# Side-chain replacements in a minibinder against a Colwellia STAS domain

A glutamine sits among the leucines and isoleucines of a largely helical site, its polar amide surrounded by greasy side chains. It belongs to our target, a STAS domain-containing protein from an unclassified Colwellia. All structures and outcomes here come from computation, and none from experiment.

Target sequence: MSFTKREESNQKNGICVLDASPDMTIYCAANNLAEIKRYYAEFNHFELNLSDVEEIDSSGIQLLLALKQSATKDGKQVFLTAISNPVAEVMDVLNIRSHFDWIQPE

Starting 84-residue minibinder: NLDELLEEIFKKERKLAKKSDKQKKLMIEYIFFPPDMSEKEKKEAVKGLKKDFPKLSEKDLKEVVELGIEIPKRYGFKAKNIKN

This is the structural model for those sequences.
């Protein structure tokens, strides 16, 4: 299980929309990382939807933080469009919401 | 490009996860330590963790402590520590 790129992702606009699968734990970290790497070179703007994430651990959070840091270094943009309650709880424990850019924070 | 250090951290976390049940693994993954721990303080942390995670060797628990110091330092955050 890993991230899935949406069909409406538009190469001409350089926007890649990724939906996370329910499992962002260490057990899926290699697959999640591989799928993000698959699209990283082709796009300069990423929108990550984490609303379906049911489980997340330190590895999932590190993946998001590493992606954001790498994108900033490379002049790329990464936005979070939605997060699930499990993701929100972990982000609050770690106090890291401000490390990310958000589209339509409610 | 991915950070090679992140890949090394995932490798260590995966090894630790194979040695513990899922709930105890999650507690380990959210234990964070101050960046300025002495070697004596690290040894005391390992000793404390051994009581909660007896199936993990002292070598493995040293890795837990080192990760708990490294992750907050690397990403520049001070998470609220969750005690065992």
């Amino acid at each position: 299980m890993s991230f899935t790129k949406r069909e409406e992702s538009n190469q001409k606009n350089g926007i890649c929309v990724l939906d996370a699968s329910p499992d962002m734990t260490i057990y899926c970290a290699a697959n999640n990382l591989a799928e993000i790497k698959r699209y990283y070179a082709e796009f300069n703007h990423f929108e990550l939807n984490l609303s379906d994430v049911e489980e997340i651990d330190s590895s999932g959070i590190q993946l998001l933080l590493a992606l954001k840091q790498s994108a900033t270094k490379d002049g790329k943009q990464v936005f979070l469009t939605a997060i699930s309650n499990p993701v929100a709880e972990v982000m609050d424990v770690l106090n890291i919401r401000s490390h990310f850019d958000w589209i339509q924070p409610e | 490009n991915l950070d090679e250090l992140l890949e090394e951290i995932f490798k260590k976390e995966r090894k630790l996860a194979k040695k513990s049940d899922k709930q105890k693994k999650l507690m380990i993954e959210y234990i964070f330590f101050p960046p300025d721990m002495s070697e004596k303080e690290k040894k005391e942390a390992v000793k404390g963790l051994k009581k909660d995670f007896p199936k993990l060797s002292e070598k493995d628990l040293k890795e837990v402590v080192e990760l708990g110091i490294e992750i907050p330092k690397r990403y520049g955050f001070k998470a609220k520590n969750i005690k065992n």

Each variant is built on the best design so far, called the reference, and compared with it. Replaced residues are always the binder's.

## Valine in place of Tyr30, glutamine in place of Ile71, tryptophan in place of Phe77

Tyr30 grazes target Ser58, Ile71 in helix 4 meets target Gln62, and loop residue Phe77 rests on target Leu94 and Ile96. How does this variant bind?

Prediction: Far more weakly than the starting design.

No reliable pose emerges, so contacts cannot identify a culprit.

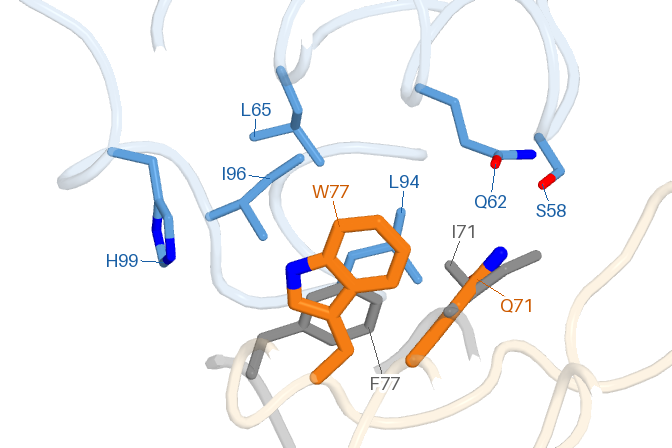
Trp77 and Gln71 overlaid on the reference pose near target Gln62 and Leu94, with old side chains gray, new ones orange and target residues blue. The close-ups each come from a single predicted structure, whose polar contacts are dashed; the discussion ignores those that don't recur across predictions.

## Aspartate in place of both Leu2 and Ile9

In helix 1, Leu2 leans on target Leu33, while Ile9 skims target Gln62. Do the replacements weaken the interaction?

Prediction: No, it tightens, and this becomes the reference.

Asp2 forms a salt bridge with target Lys73, Asp9 makes no lasting contact, and binder Glu7 now reaches target Leu33. The charge pair may help, as may removing a little-used hydrophobic side chain at position 9.

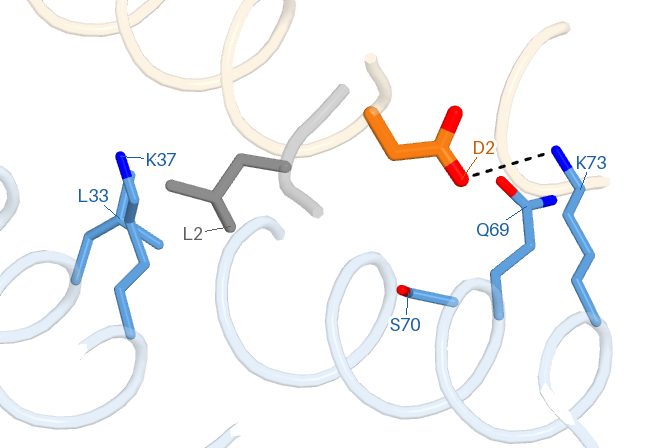
Aspartate in place of Leu2, near target Leu33 and Lys73.

## Tyrosine in place of Glu7, methionine in place of Phe10, leucine in place of Phe32

Glu7 pairs with target Lys37, and Phe10 nestles among target Ile26, Ala29, Leu33 and Leu63. Phe32, in helix 2, touches target Ser58 and Leu94. Does binding go down?

Prediction: Yes, it drops sharply.

The binder finds no convincing placement. Losing a salt bridge and two aromatic rings together may be too costly.

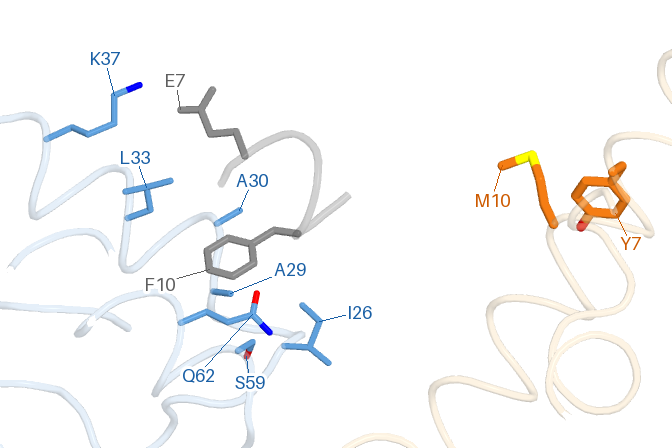
Met10 and Tyr7 overlaid on the reference pose near target Ile26, Leu33 and Lys37.

## Leucine in place of Asp2, tryptophan in place of Phe77

Asp2 pairs with target Lys73, and Phe77 lies against target Leu65 and Ile96. Would skipping this variant mean missing a better binder?

Prediction: Yes, it is expected to bind better and becomes the reference.

The restored Leu2 contacts target Leu33, Tyr40, Ala66 and Leu67, while Trp77 spans target Ile61, Leu65, Leu94 and Ile96. Both plausibly bury more hydrophobic surface, and Trp77 now looks an unlikely sole cause of the first variant's decline.

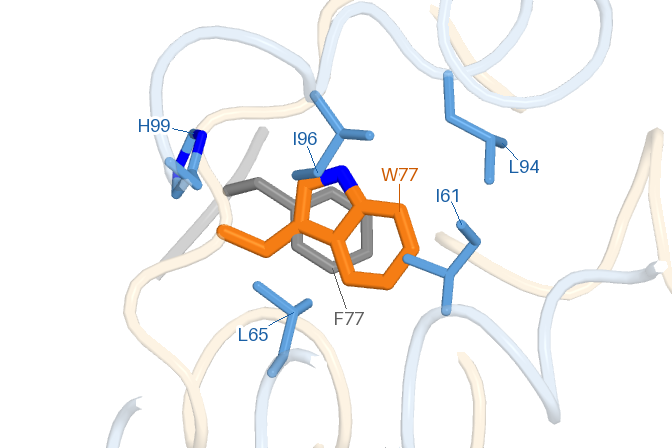
Tryptophan in place of Phe77, near target Ile61, Leu65, Leu94 and Ile96.

## Tyrosine in place of Asp9, serine in place of Lys18

These helix 1 residues only brush the target, at Gln62 and Tyr27 respectively. Does replacing them hurt or help?

Prediction: It hurts badly.

No dependable pose results, which such faint contacts do not explain.

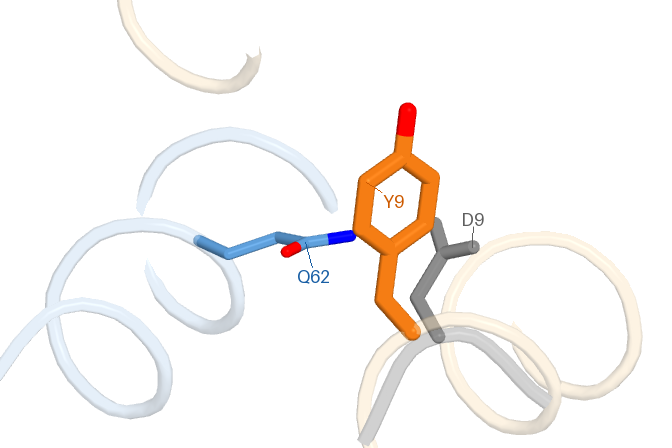
Tyrosine in place of Asp9, near target Gln62.

## Glutamine in place of Asp9, histidine in place of Glu13, isoleucine in place of Arg14

Glu13 hydrogen-bonds to target Gln62, which Asp9 skims. Glu13 and Arg14 both rest on target Ile26, and Arg14 also meets target Tyr27. How does this variant compare?

Prediction: It binds much more weakly than the reference.

Its placement is uncertain. Histidine may miss the hydrogen bond, and isoleucine lacks arginine's reach.

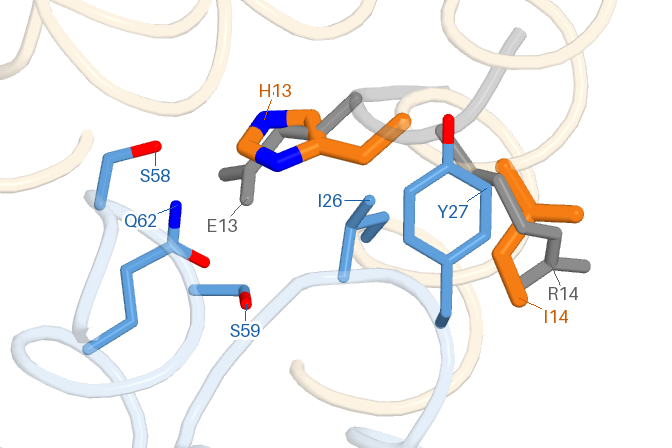
The His13 and Ile14 replacements, near target Ile26, Tyr27 and Gln62.

## Histidine in place of Phe10, tryptophan in place of Glu13

Phe10 sits between target Ile26, Leu33 and Leu63, one helical turn from Glu13 and its bond to target Gln62. Is the interaction weakened?

Prediction: Yes, greatly.

His10 keeps target Ile26, Ala29 and Ser59 but loses Leu33, Gln62 and Leu63. Trp13 makes only glancing contact, and binder Glu7 loses its salt bridge. The smaller, polar histidine probably suits this greasy patch poorly, though Trp13 may share the blame.

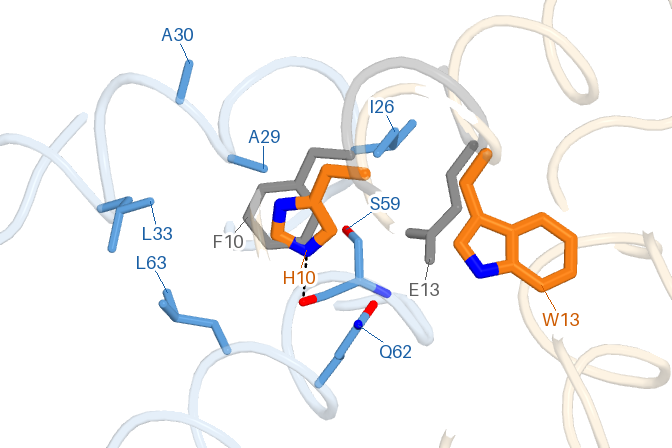
The His10 and Trp13 replacements, near target Ile26, Leu33 and Gln62.

## Arginine in place of Ile71, glutamate in place of Lys80

Ile71 presses on target Gln62, and loop residue Lys80 grazes target Asn95. Does binding fall?

Prediction: Yes, steeply.

There is no trustworthy pose to inspect. Arginine may fit badly where compact isoleucine sits, or the charge reversal at position 80 may matter.

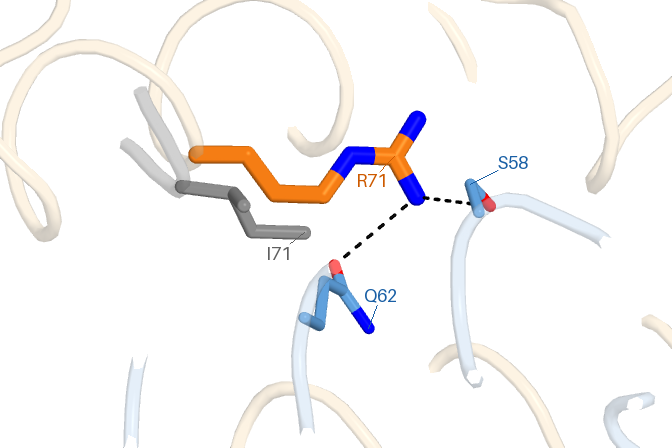
Arginine in place of Ile71, near target Ser58 and Gln62.

## Tryptophan in place of Phe10, valine in place of both Arg14 and Gly76

Phe10 and Arg14 share target Ile26, while loop residue Gly76 makes a backbone hydrogen bond to target His99. Would leaving this variant out cost us a better binder?

Prediction: No, binding declines severely.

The complex is poorly defined. Tryptophan may be too bulky here, and valine may strain a loop shaped around glycine.

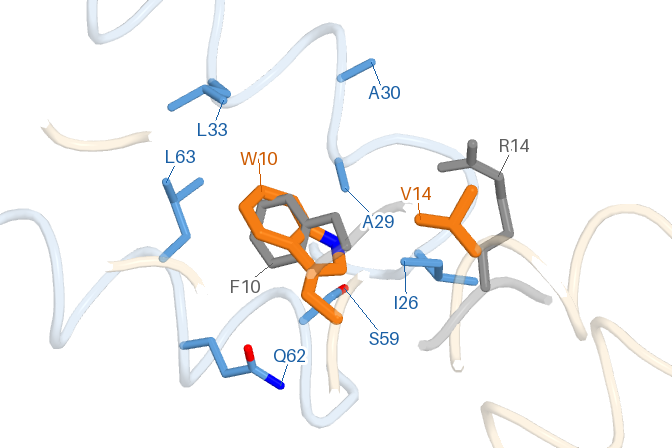
The Trp10 and Val14 replacements, near target Ile26, Ala29 and Leu33.

## Methionine in place of Leu6, glycine in place of Lys18, arginine in place of Tyr75

Leu6 contacts target Leu33, Leu63 and Ala66, Lys18 brushes target Tyr27, and Tyr75 covers target Leu65, Ala66 and Gln69. Do the replacements help or hurt?

Prediction: They hurt considerably.

No clear binding mode remains. Arginine brings charge to a largely nonpolar surface, and glycine may loosen helix 1.

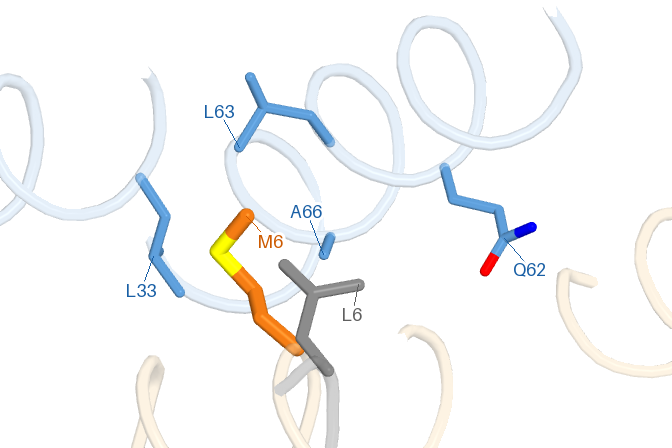
Methionine in place of Leu6, near target Leu33, Leu63 and Ala66.

## Aspartate in place of Glu7, leucine in place of Phe10, methionine in place of Lys78

Glu7 bridges to target Lys37 and, like Phe10, touches target Leu33. Loop residue Lys78 skims target His99. How well does this variant bind?

Prediction: Far less tightly than the reference.

The pose is unreliable, but the shorter side chains at positions 7 and 10 may fall short of their partners.

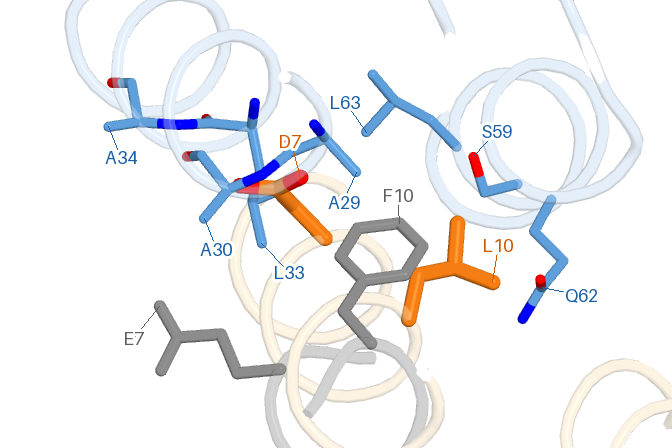
Leu10 and Asp7 overlaid on the reference pose near target Ala29, Leu33 and Leu63.

## Phenylalanine in place of Asp3, isoleucine in place of Leu6, proline in place of Gln23

Asp3 forms a salt bridge with target Lys37, and Leu6 meets target Leu33, Leu63 and Ala66. Gln23, in helix 2, rests on target Tyr27. Does the interaction weaken?

Prediction: No, it strengthens, and all three replacements carry forward.

Phe3 lies across target Leu33, Lys37, Tyr40, Leu67 and Ser70, partly taking over from binder Leu2. Ile6 keeps the same partners, Pro23 only grazes target Tyr27, and binder Lys24 gains a salt bridge with target Glu55. The ring's broad packing is a plausible contributor, though it is not tested alone.

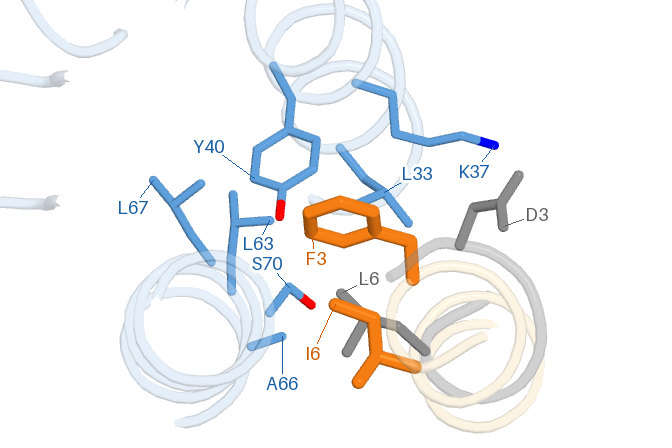
The Phe3 and Ile6 replacements, near target Leu33, Lys37, Tyr40 and Leu67.

## Leucine in place of both Ile6 and Ile28, serine in place of Pro72

Ile6 touches target Leu33, Leu63 and Ala66, and Ile28 meets target Asp57. Pro72 has no stable target contact. Does binding go down?

Prediction: No, it goes up, making this the reference.

Leu6 trades target Ala66 for Gln62, Leu28 stays on target Asp57, and Ser72 remains unengaged. Binder Ile31 gains target Leu94, and binder Lys80 bonds backbone to backbone with target Val93. Each new residue suits a helix better than its predecessor, which may explain the gain.

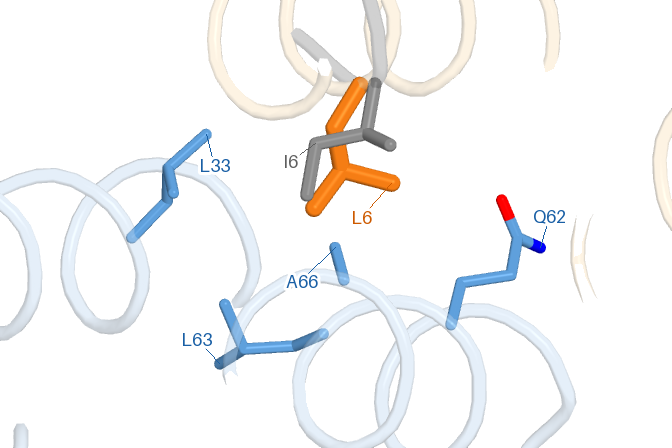
Leucine in place of Ile6, near target Leu33, Gln62 and Leu63.

## Glutamate in place of Phe3, lysine in place of Arg14

Phe3 covers a target patch including Leu33, Ile36, Lys37, Tyr40 and Leu67, while Arg14 leans on target Ile26. Would dropping this variant sacrifice a better binder?

Prediction: No, binding declines.

Glu3 retains only target Lys37, whereas Lys14 still reaches target Ile26. Lost hydrophobic packing at position 3 seems the likelier cause.

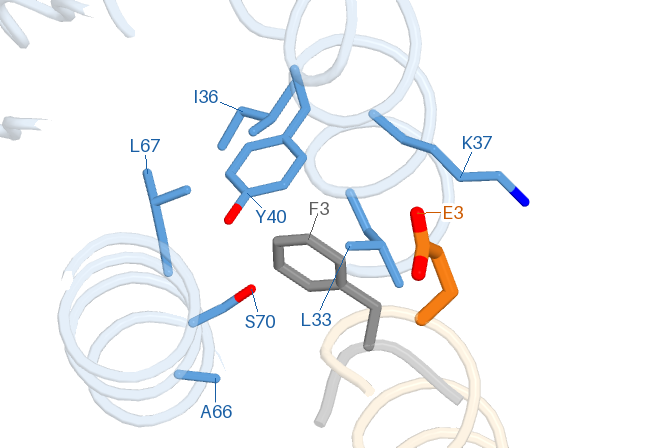
Glutamate in place of Phe3, near target Ile36, Lys37 and Tyr40.

## Asparagine in place of Asp9, isoleucine in place of Arg74

Asp9 brushes target Gln62, and Arg74 in helix 4 makes a backbone hydrogen bond to target Gln69. Does this pair hurt or help?

Prediction: Neither. Binding is about the same, and the reference stays.

Both new residues only skim those partners, suggesting that neither original side chain is essential.

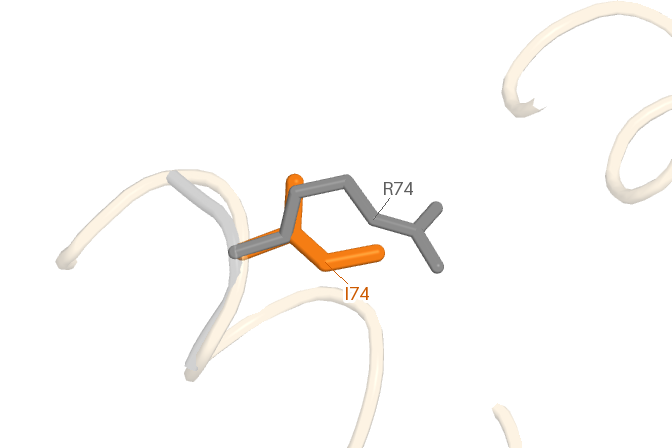
Isoleucine in place of Arg74, with no target residue close enough to draw.

## Valine in place of Met27, histidine in place of Leu28, leucine in place of Ile71

In helix 2, Met27 touches target Ile26 and Asp57 and bonds backbone to backbone with target Ser58. Leu28 also meets target Asp57, and Ile71 meets target Gln62. How does this variant bind?

Prediction: Much more weakly than the reference.

It has no well-defined pose. Valine, branched close to the backbone, might disturb the fit around target Ser58, but any of the three could be responsible.

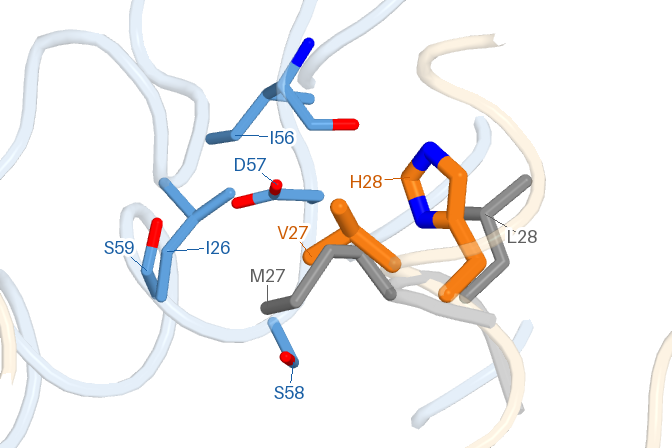
The Val27 and His28 replacements, near target Ile26, Asp57 and Ser58.

## What this target wants from a binder

The best design overall: NLFELLEEDFKKERKLAKKSDKPKKLMLEYIFFPPDMSEKEKKEAVKGLKKDFPKLSEKDLKEVVELGIEISKRYGWKAKNIKN

It differs from the start by Phe3, Asp9, Pro23, Leu28, Ser72 and Trp77. It is predicted to bind far better, with a confidently modelled interface.

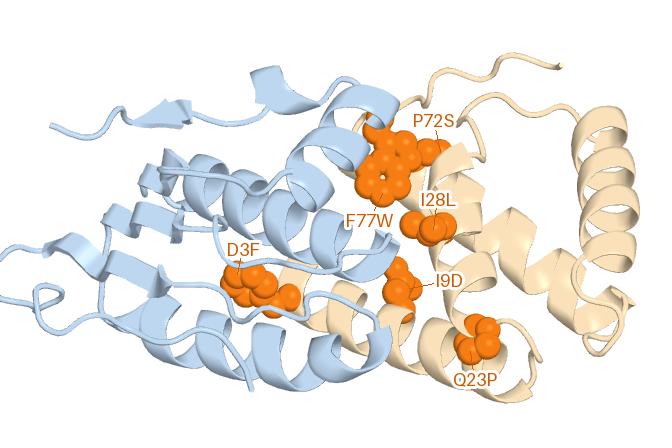
The final complex, with the target pale blue, the binder pale orange and side chains that differ from the start as orange spheres.

The predictions favor a hydrophobic stripe along binder helix 1, with Phe3, Leu6 and Phe10 surrounding target Leu33. A second aromatic group, binder Tyr75 and Trp77, covers target Leu65 and its neighbors, while binder Ile71 rests against target Gln62.

Polar contacts frame this packing. Binder Glu7, Glu13 and Lys24 pair with target Lys37, Gln62 and Glu55 respectively, and the backbones of binder Met27 and Lys80 bond to target Ser58 and Val93. Binder position 9 accepts a small polar side chain, either aspartate or asparagine.

The predictions disfavor an acidic residue at binder position 3, and every variant replacing binder Phe10, Glu13 or Ile71 fares far worse. Those replacements always come with others, so individual blame is uncertain. The safer course is to keep phenylalanine, glutamate and isoleucine there, and to cover the target's hydrophobic patches without giving up the polar contacts around them.